Interviewer: The target is a hemerythrin family protein from Clostridia, possibly just one domain of it: MKALFTPSLLTGDEMIDTHHKELFKRANDLFESIENKESAEKVQETLGFLADYTTYHFSEEEKLMEEVQYPKTEDHKKMHAALVEDVKNLALKLAAEGPTKDFEDQVNQKVVEWLYTHIKVNDQELAEYKNVRSQMDNLQ

The starting design is a 71-residue minibinder: NLNAKSRKLMRALKKQKKKEFDEIFEASSEELEANGSTEAEKARLRADLRDQLRAYKRRLKAIQRVLLAAQ

Co-folded model of the target and the binder:
Amino acid sequence: MKALFTPSLLTGDEMIDTHHKELFKRANDLFESIENKESAEKVQETLGFLADYTTYHFSEEEKLMEEVQYPKTEDHKKMHAALVEDVKNLALKLAAEGPTKDFEDQVNQKVVEWLYTHIKVNDQELAEYKNVRSQMDNLQ
Amino acid sequence: NLNAKSRKLMRALKKQKKKEFDEIFEASSEELEANGSTEAEKARLRADLRDQLRAYKRRLKAIQRVLLAAQ
Repeated sequence: MKALFTPSLLTGDEMIDTHHKELFKRANDLFESIENKESAEKVQETLGFLADYTTYHFSEEEKLMEEVQYPKTEDHKKMHAALVEDVKNLALKLAAEGPTKDFEDQVNQKVVEWLYTHIKVNDQELAEYKNVRSQMDNLQ
Repeated sequence: NLNAKSRKLMRALKKQKKKEFDEIFEASSEELEANGSTEAEKARLRADLRDQLRAYKRRLKAIQRVLLAAQ
């Protein structure tokens, strides 16, 4: 399993793009730990690194949304909260059942596929709004 | 006047985004050709990038409308 960060995922915002690349790296670190048959403890630690960075990234993105008075802030926050809950449930599944193929497939479905859609539908618009607002403010 | 300046800005942003997508298509086409891709795969990439550019233009129009209405 490999999560590919393609150029089509770029938002144009340096902070957001840097964070997204790190999220994909940590998702791949998790897939590699499972496929290399590392210990359950190591797989749990690797999921923890992904979960921590997800929370950090969402916090930073939410600060940005507030700073620029993004009209869709509340809807966007709800989407972030939904992923955080899904990652928490994945951690419970991992602890109960171990790093199975089903667990790996659920990580891909719940996290990686979610990221693809969220970035293309929501984060690109946020970055575009920030950029246009900044440039339009400079027109005045 | 802000409306005229805003329209000029929108045209510049659309032109820059098209240039970025053209560059992505060229780079991705070279990688696809190196990997033995078909003409169908390249045509699909081209259509996807055209769809993304149209979506970008729609989002820009909506953003411009929101920001001008806030004046």

Where do they meet?

Designer: The binder's two helices lie against the target's helical stretch from Lys120 to Leu139, and reach a patch around its Pro7. All structures and changes in binding here are computed, not measured. Each trial is compared with the baseline, the best design so far. Swapped residues always belong to the binder, and the residues they touch belong to the target.

Interviewer: Leu13, in the first helix, grazes Asn131, Val132 and Gln135. Could L13V weaken the interaction?

Designer: Yes, it likely weakens it. Valine still brushes Asn131 and Gln135 but no longer reaches Val132, which the binder's Met10 and Leu60 now cover. The shorter side chain may fill this edge less well.

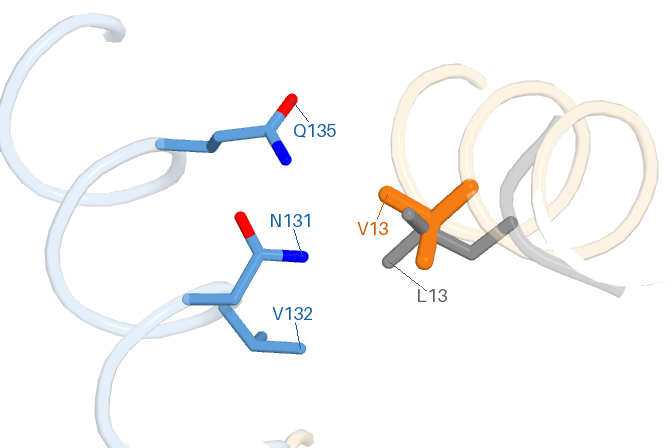
L13V beside target Asn131, Val132 and Gln135, with the old side chain gray, the new one orange and target residues blue. In every panel, a dashed line is a polar contact in that particular model; the discussion ignores those that don't recur across predictions.

Interviewer: In the second helix, Arg59 lies against Glu125 and forms a salt bridge with Glu128. Ile63 covers Glu128, Tyr129 and Val132, and Leu67 covers Tyr129, Val132, Arg133 and Met136. Up, down or flat for R59K+I63S+L67F?

Designer: Far down, by prediction. The binder finds no reliable placement, so there are no new contacts to interpret. Three central side chains change together, and none can be blamed alone.

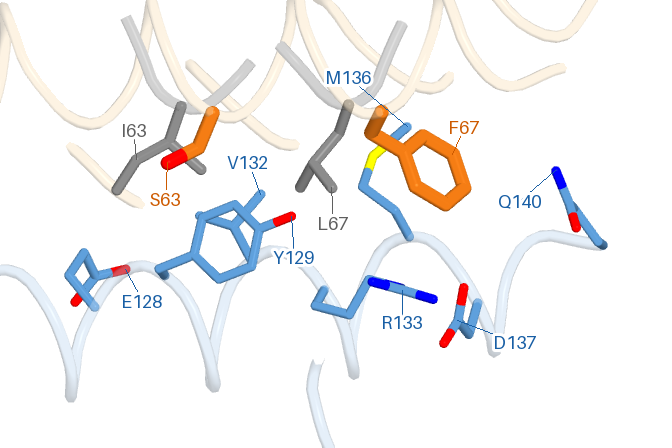
L67F and I63S with target Glu128, Tyr129, Val132, Arg133 and Met136.

Interviewer: Ala12, Ser28 and Ala70 make no lasting contact. Weaker or stronger with A12R+S28E+A70E?

Designer: Neither, in the model. Arg12 hydrogen-bonds to Gln135, Glu28 skims Pro7, and Glu70 forms a salt bridge with Arg133. Polar pairs at the rim compete with water, which may explain why they add so little.

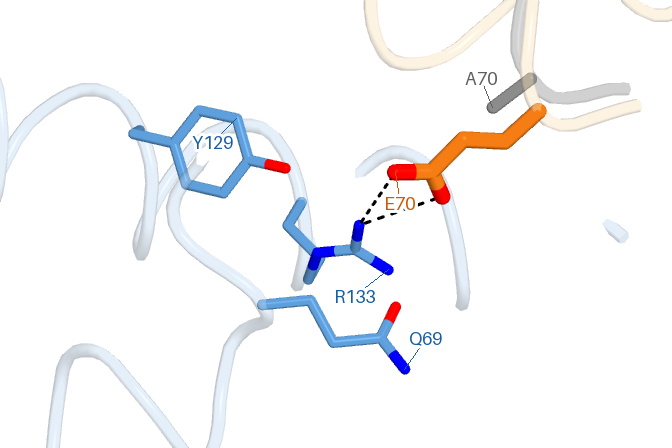
A70E with target Gln69, Tyr129 and Arg133.

Interviewer: Lys8 has no steady partner, Gln52 grazes Ser8, and Ile63 sits on Glu128, Tyr129 and Val132. What happens with K8A+Q52F+I63Y?

Designer: Predicted binding decreases. Tyr63 keeps those partners and adds a hydrogen bond to Glu128, Phe52 just reaches Gln124, and Ala8 stays clear. The ring at 63 may fit poorly, though it isn't tested alone.

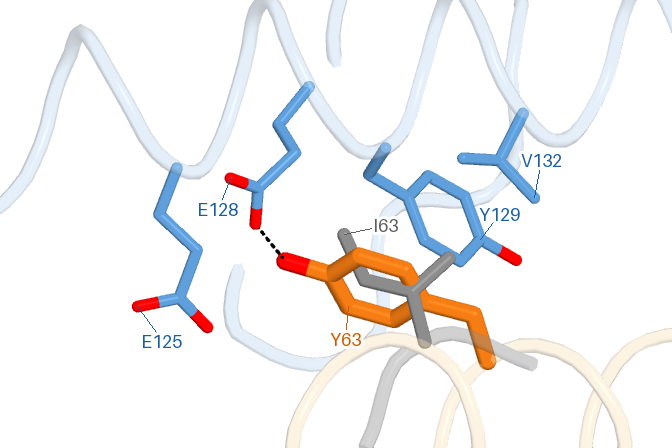
I63Y with target Glu125, Glu128, Tyr129 and Val132.

Interviewer: Ala12 is free, Leu13 lightly touches the Val132 area, and Ile24 rests on Pro7. Could A12R+L13V+I24L weaken the interaction?

Designer: Unlikely; it should strengthen it, and this becomes the baseline. Arg12 and Val13 only brush Gln135, while Leu24 reaches both Pro7 and Leu10. The binder's Leu45 and Leu49 settle onto target Pro7 and Ser8, and its Gln52 hydrogen-bonds to the backbone of target Leu10. Leucine's shape may seat this end better, but the credit belongs to the combination.

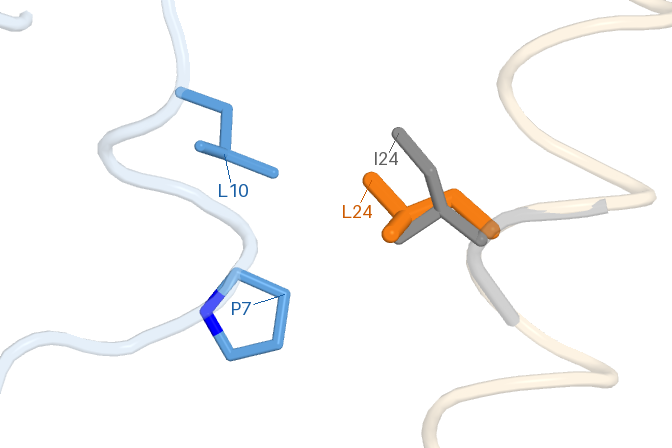
I24L with target Pro7 and Leu10, the old binder superimposed on the new pose.

Interviewer: Leu2 now grazes Gln140, Val13 grazes Gln135, and Leu60 presses on Val132. Up, down or flat for L2F+V13E+L60A?

Designer: Sharply down, the prediction says. Phe2 lies on Met136 and Leu139, Glu13 hydrogen-bonds to Asn131 and Gln135, and Ala60 has only a backbone hydrogen bond to Glu128. Losing leucine's cover of Val132, or placing a charge nearby, could outweigh these additions.

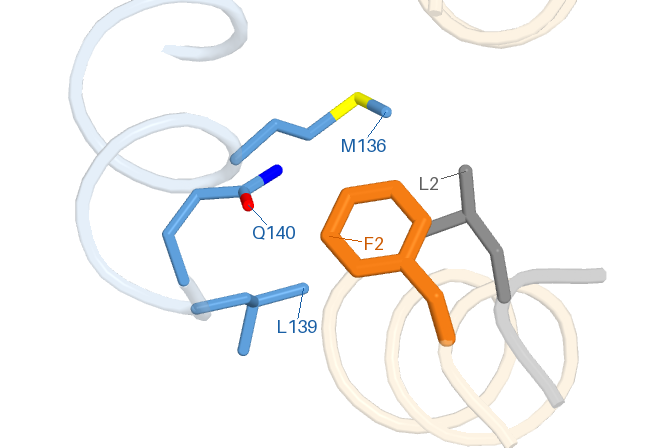
L2F with target Met136, Leu139 and Gln140.

Interviewer: Ile63 still sits on Glu128, Tyr129 and Val132. Weaker or stronger with I63W alone?

Designer: Weaker, as modelled. Tryptophan keeps all three and adds Glu125, but the binder's Leu24 and Leu45 leave the target's Pro7 patch. A large ring here probably shifts the binder, which would also fit the tyrosine result.

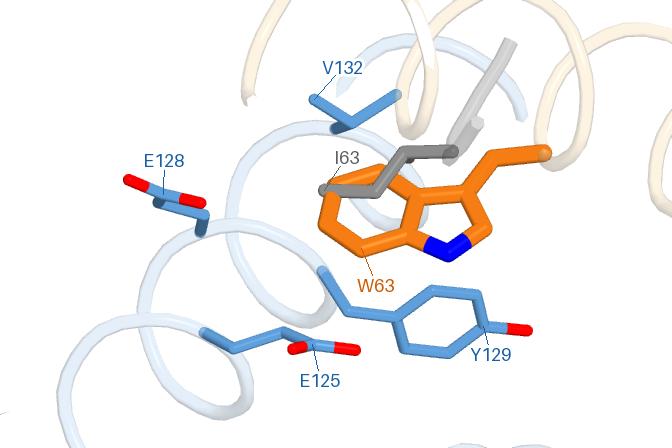
I63W with target Glu125, Glu128, Tyr129 and Val132.

Interviewer: Leu24 rests on Pro7 and Leu10. What does L24Y do?

Designer: Computed binding decreases steeply. Tyrosine keeps Pro7 but loses Leu10, and the binder's Leu45 and Leu49 lose their contacts too. The long, rigid ring seems to prevent close packing at this patch.

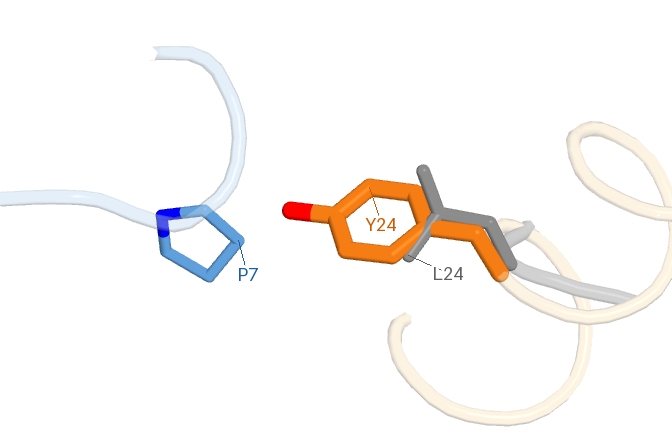
L24Y with target Pro7, the old binder superimposed on the new pose.

Interviewer: Arg12 only brushes Gln135. Could R12H weaken the interaction?

Designer: Unlikely; it should stay similar, so arginine remains. Histidine makes the same faint contact, suggesting that this rim position needs neither arginine's length nor its charge.

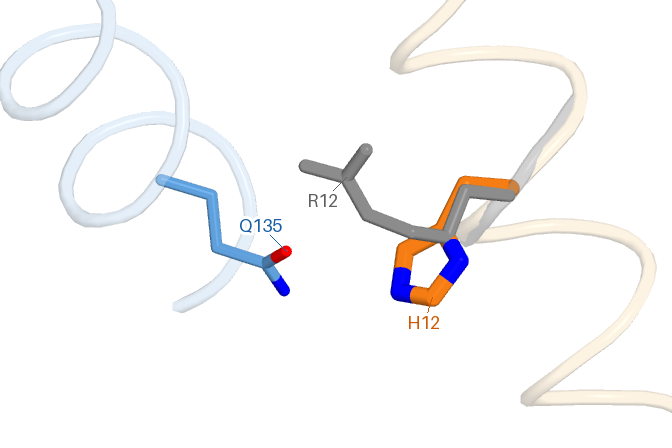
R12H with target Gln135.

Interviewer: Arg12 skims Gln135, Leu24 covers Pro7 and Leu10, and Arg59 meets Glu125 and Glu128. Up, down or flat for R12L+L24R+R59Q?

Designer: Predicted to go down, by a lot. Leu12 and Arg24 hold no steady contact. Gln59 stays against Glu125 but, being neutral, cannot form the salt bridge. Both that loss and a charge at the nonpolar Pro7 patch are plausible causes.

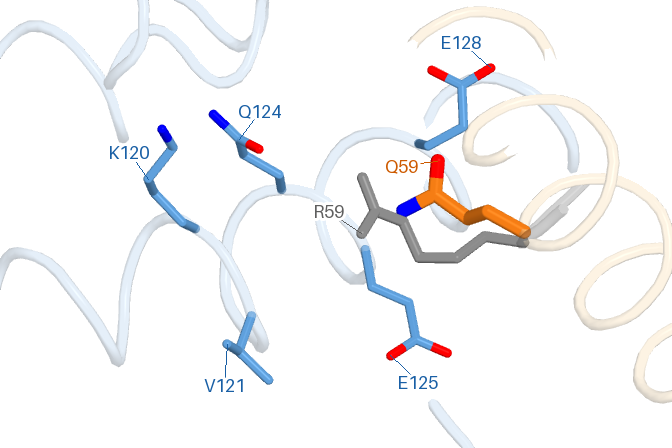
R59Q with target Gln124, Glu125 and Glu128.

Interviewer: Take Arg59 alone, with its hold on those two glutamates. Weaker or stronger with R59S?

Designer: Much weaker, in the prediction. Serine hardly reaches Glu125, and the salt bridge is gone. The binder's Tyr56 gains a hydrogen bond to Glu128, but its Leu24 slips off target Pro7 and Leu10. Arginine's reach and positive charge appear to anchor the whole pose.

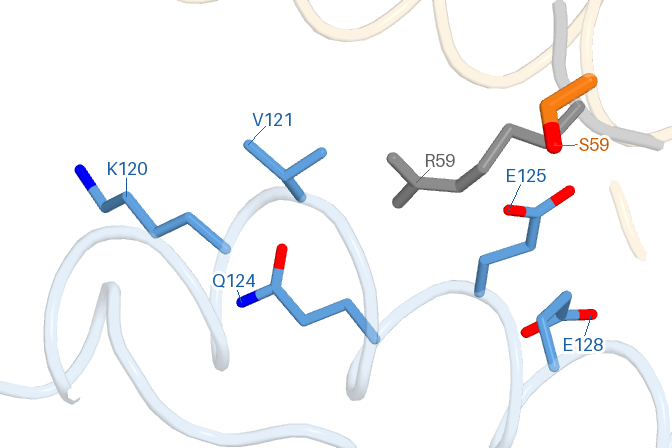
R59S with target Gln124, Glu125 and Glu128.

Interviewer: Leu2 grazes Gln140, Gln71 hydrogen-bonds to it from the binder's tail, and Arg59 pairs with Glu128. What happens with L2T+R59N+Q71N?

Designer: Expected binding decreases greatly. Thr2 and Asn71 both lose touch, and Asn59 meets Glu125 without a salt bridge. That agrees with the serine result, although the other swaps may contribute.

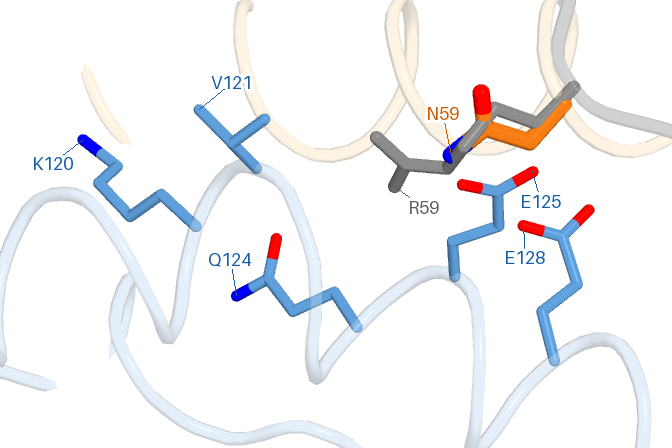
R59N with target Gln124, Glu125 and Glu128.

Interviewer: Asp48, in the second helix, just touches Ser8. Could D48Y weaken the interaction?

Designer: Yes, it likely weakens it severely. Tyrosine finds no steady partner, and the binder's Leu24 comes off target Pro7 and Leu10. The ring may not fit the original pose, but aspartate's faint contact doesn't explain so large a loss.

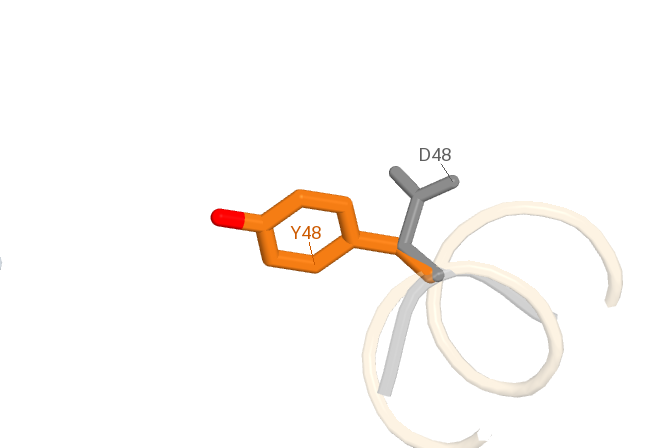
D48Y, the old binder superimposed on the new pose, with no target residue close enough to draw.

Interviewer: Leu9 covers Gln135, Met136 and Leu139. Gln52 hydrogen-bonds to Gln124 and the Leu10 backbone. Leu67 spans Tyr129, Val132, Arg133 and Met136. Up, down or flat for L9Y+Q52Y+L67W?

Designer: Down, as computed. Tyr9 keeps leucine's partners. Tyr52 keeps the backbone bond and lies against Ser8, Leu10 and Gln124. Trp67 hydrogen-bonds to Asp137 but retains only Met136 of its old neighbours. That lost packing is a likely cause, though not an isolated one.

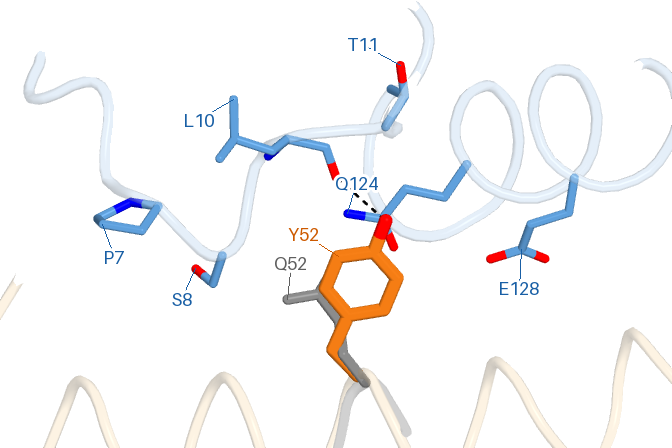
Q52Y with target Ser8, Leu10 and Gln124.

Interviewer: Gln52 has those hydrogen bonds to Gln124 and Leu10. Weaker or stronger with Q52L?

Designer: Neither, by prediction, and glutamine stays. Leucine gives up the bonds and leans on Ser8, while the binder's Met10 gains target Val132 and Met136. Either the bonds are worth little or the new packing compensates.

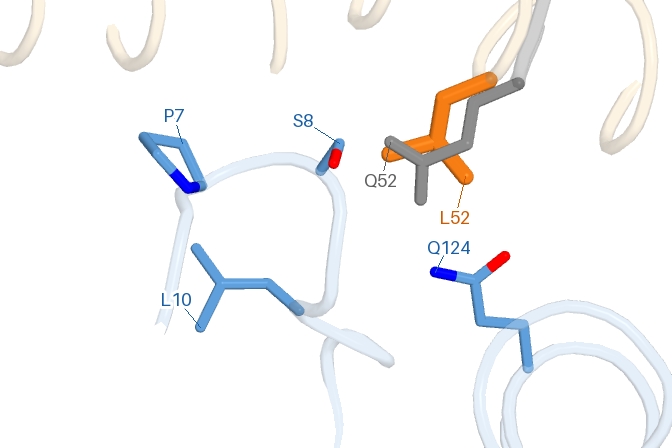
Q52L with target Pro7, Ser8, Leu10 and Gln124.

Interviewer: Leu9 lies on Gln135, Met136 and Leu139. What does L9M do?

Designer: Modelled binding stays put, so the baseline keeps leucine. Methionine reaches the same residues, and a flexible hydrophobic chain of similar size seems to serve equally well.

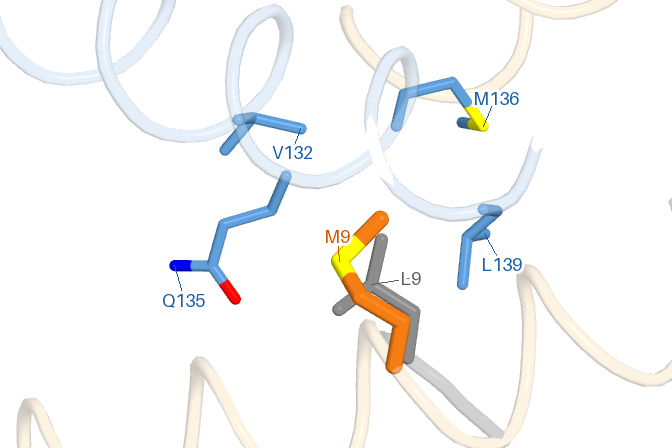
L9M with target Val132, Gln135, Met136 and Leu139.

Interviewer: Phe21, in the first helix, has no steady contact with the target. Could F21L weaken the interaction?

Designer: Unlikely; it should strengthen it, and this becomes the baseline. Leu21 stays clear of the target too. The binder's Asp48 settles against target Ser8, while its Lys5 and Ser6 loosen from target Leu139 and Met136. The contacts don't explain the gain, which might come from how the binder's own helices pack.

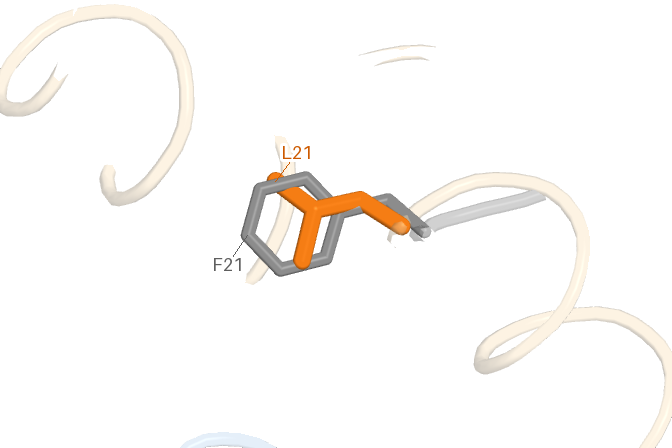
F21L, with no target residue close enough to draw.

Interviewer: Lys5 grazes Leu139, Asp48 rests on Ser8, and Arg59 meets Glu125 and Glu128. Up, down or flat for K5E+D48E+R59E?

Designer: Far down in the model, with no trustworthy pose. Glu59 would face two target glutamates, so repulsion is a reasonable guess, though the other swaps can't be cleared.

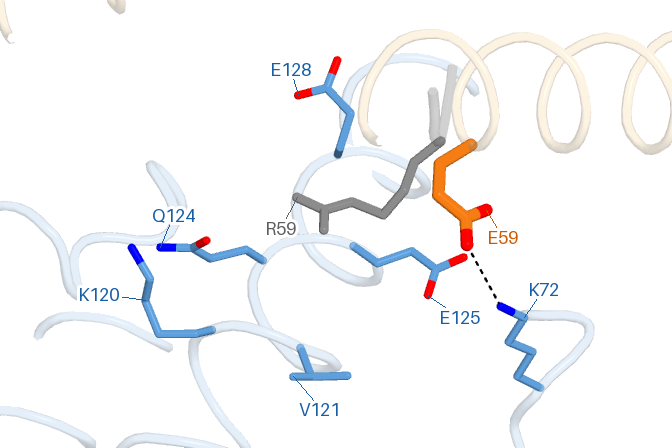
R59E with target Lys120, Gln124, Glu125 and Glu128.

Interviewer: Which design comes out best?

Designer: The one carrying A12R+L13V+F21L+I24L, which has a confidently modelled interface and is predicted to bind better than the start: NLNAKSRKLMRRVKKQKKKELDELFEASSEELEANGSTEAEKARLRADLRDQLRAYKRRLKAIQRVLLAAQ

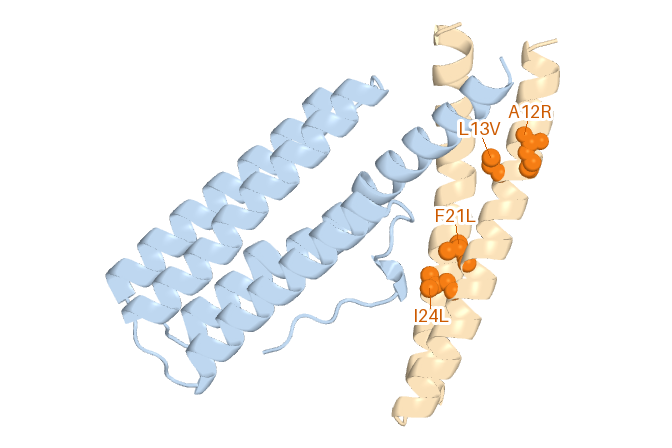
The final complex, with the target pale blue, the binder pale orange and side chains that differ from the start as orange spheres.

Interviewer: What does this target want from a binder?

Designer: The predictions favor arginine at binder position 59, facing the target's Glu125 and Glu128. Every variant replacing it fares far worse, although only serine is tried alone. Beside it, they favor aliphatic side chains, Leu60, Ile63 and Leu67, over the target surface around Tyr129, Val132 and Met136. Binder position 9 takes leucine or methionine against target Met136 and Leu139.

At the other end, they favor the binder's Leu24 on target Pro7 and Leu10, supported by its Leu45, Asp48 and Leu49 around target Pro7 and Ser8. Behind the interface, leucine is preferred to phenylalanine at binder position 21. Positions 12 and 52 allow some variation, and extra polar contacts at the rim bring no clear predicted gain.

The things to avoid are losing the positive charge at 59 and putting large rings at 24, 48 or 63. In these models, a swap can add contacts locally and still fare worse when the binder loses its seat on the target's Pro7 patch.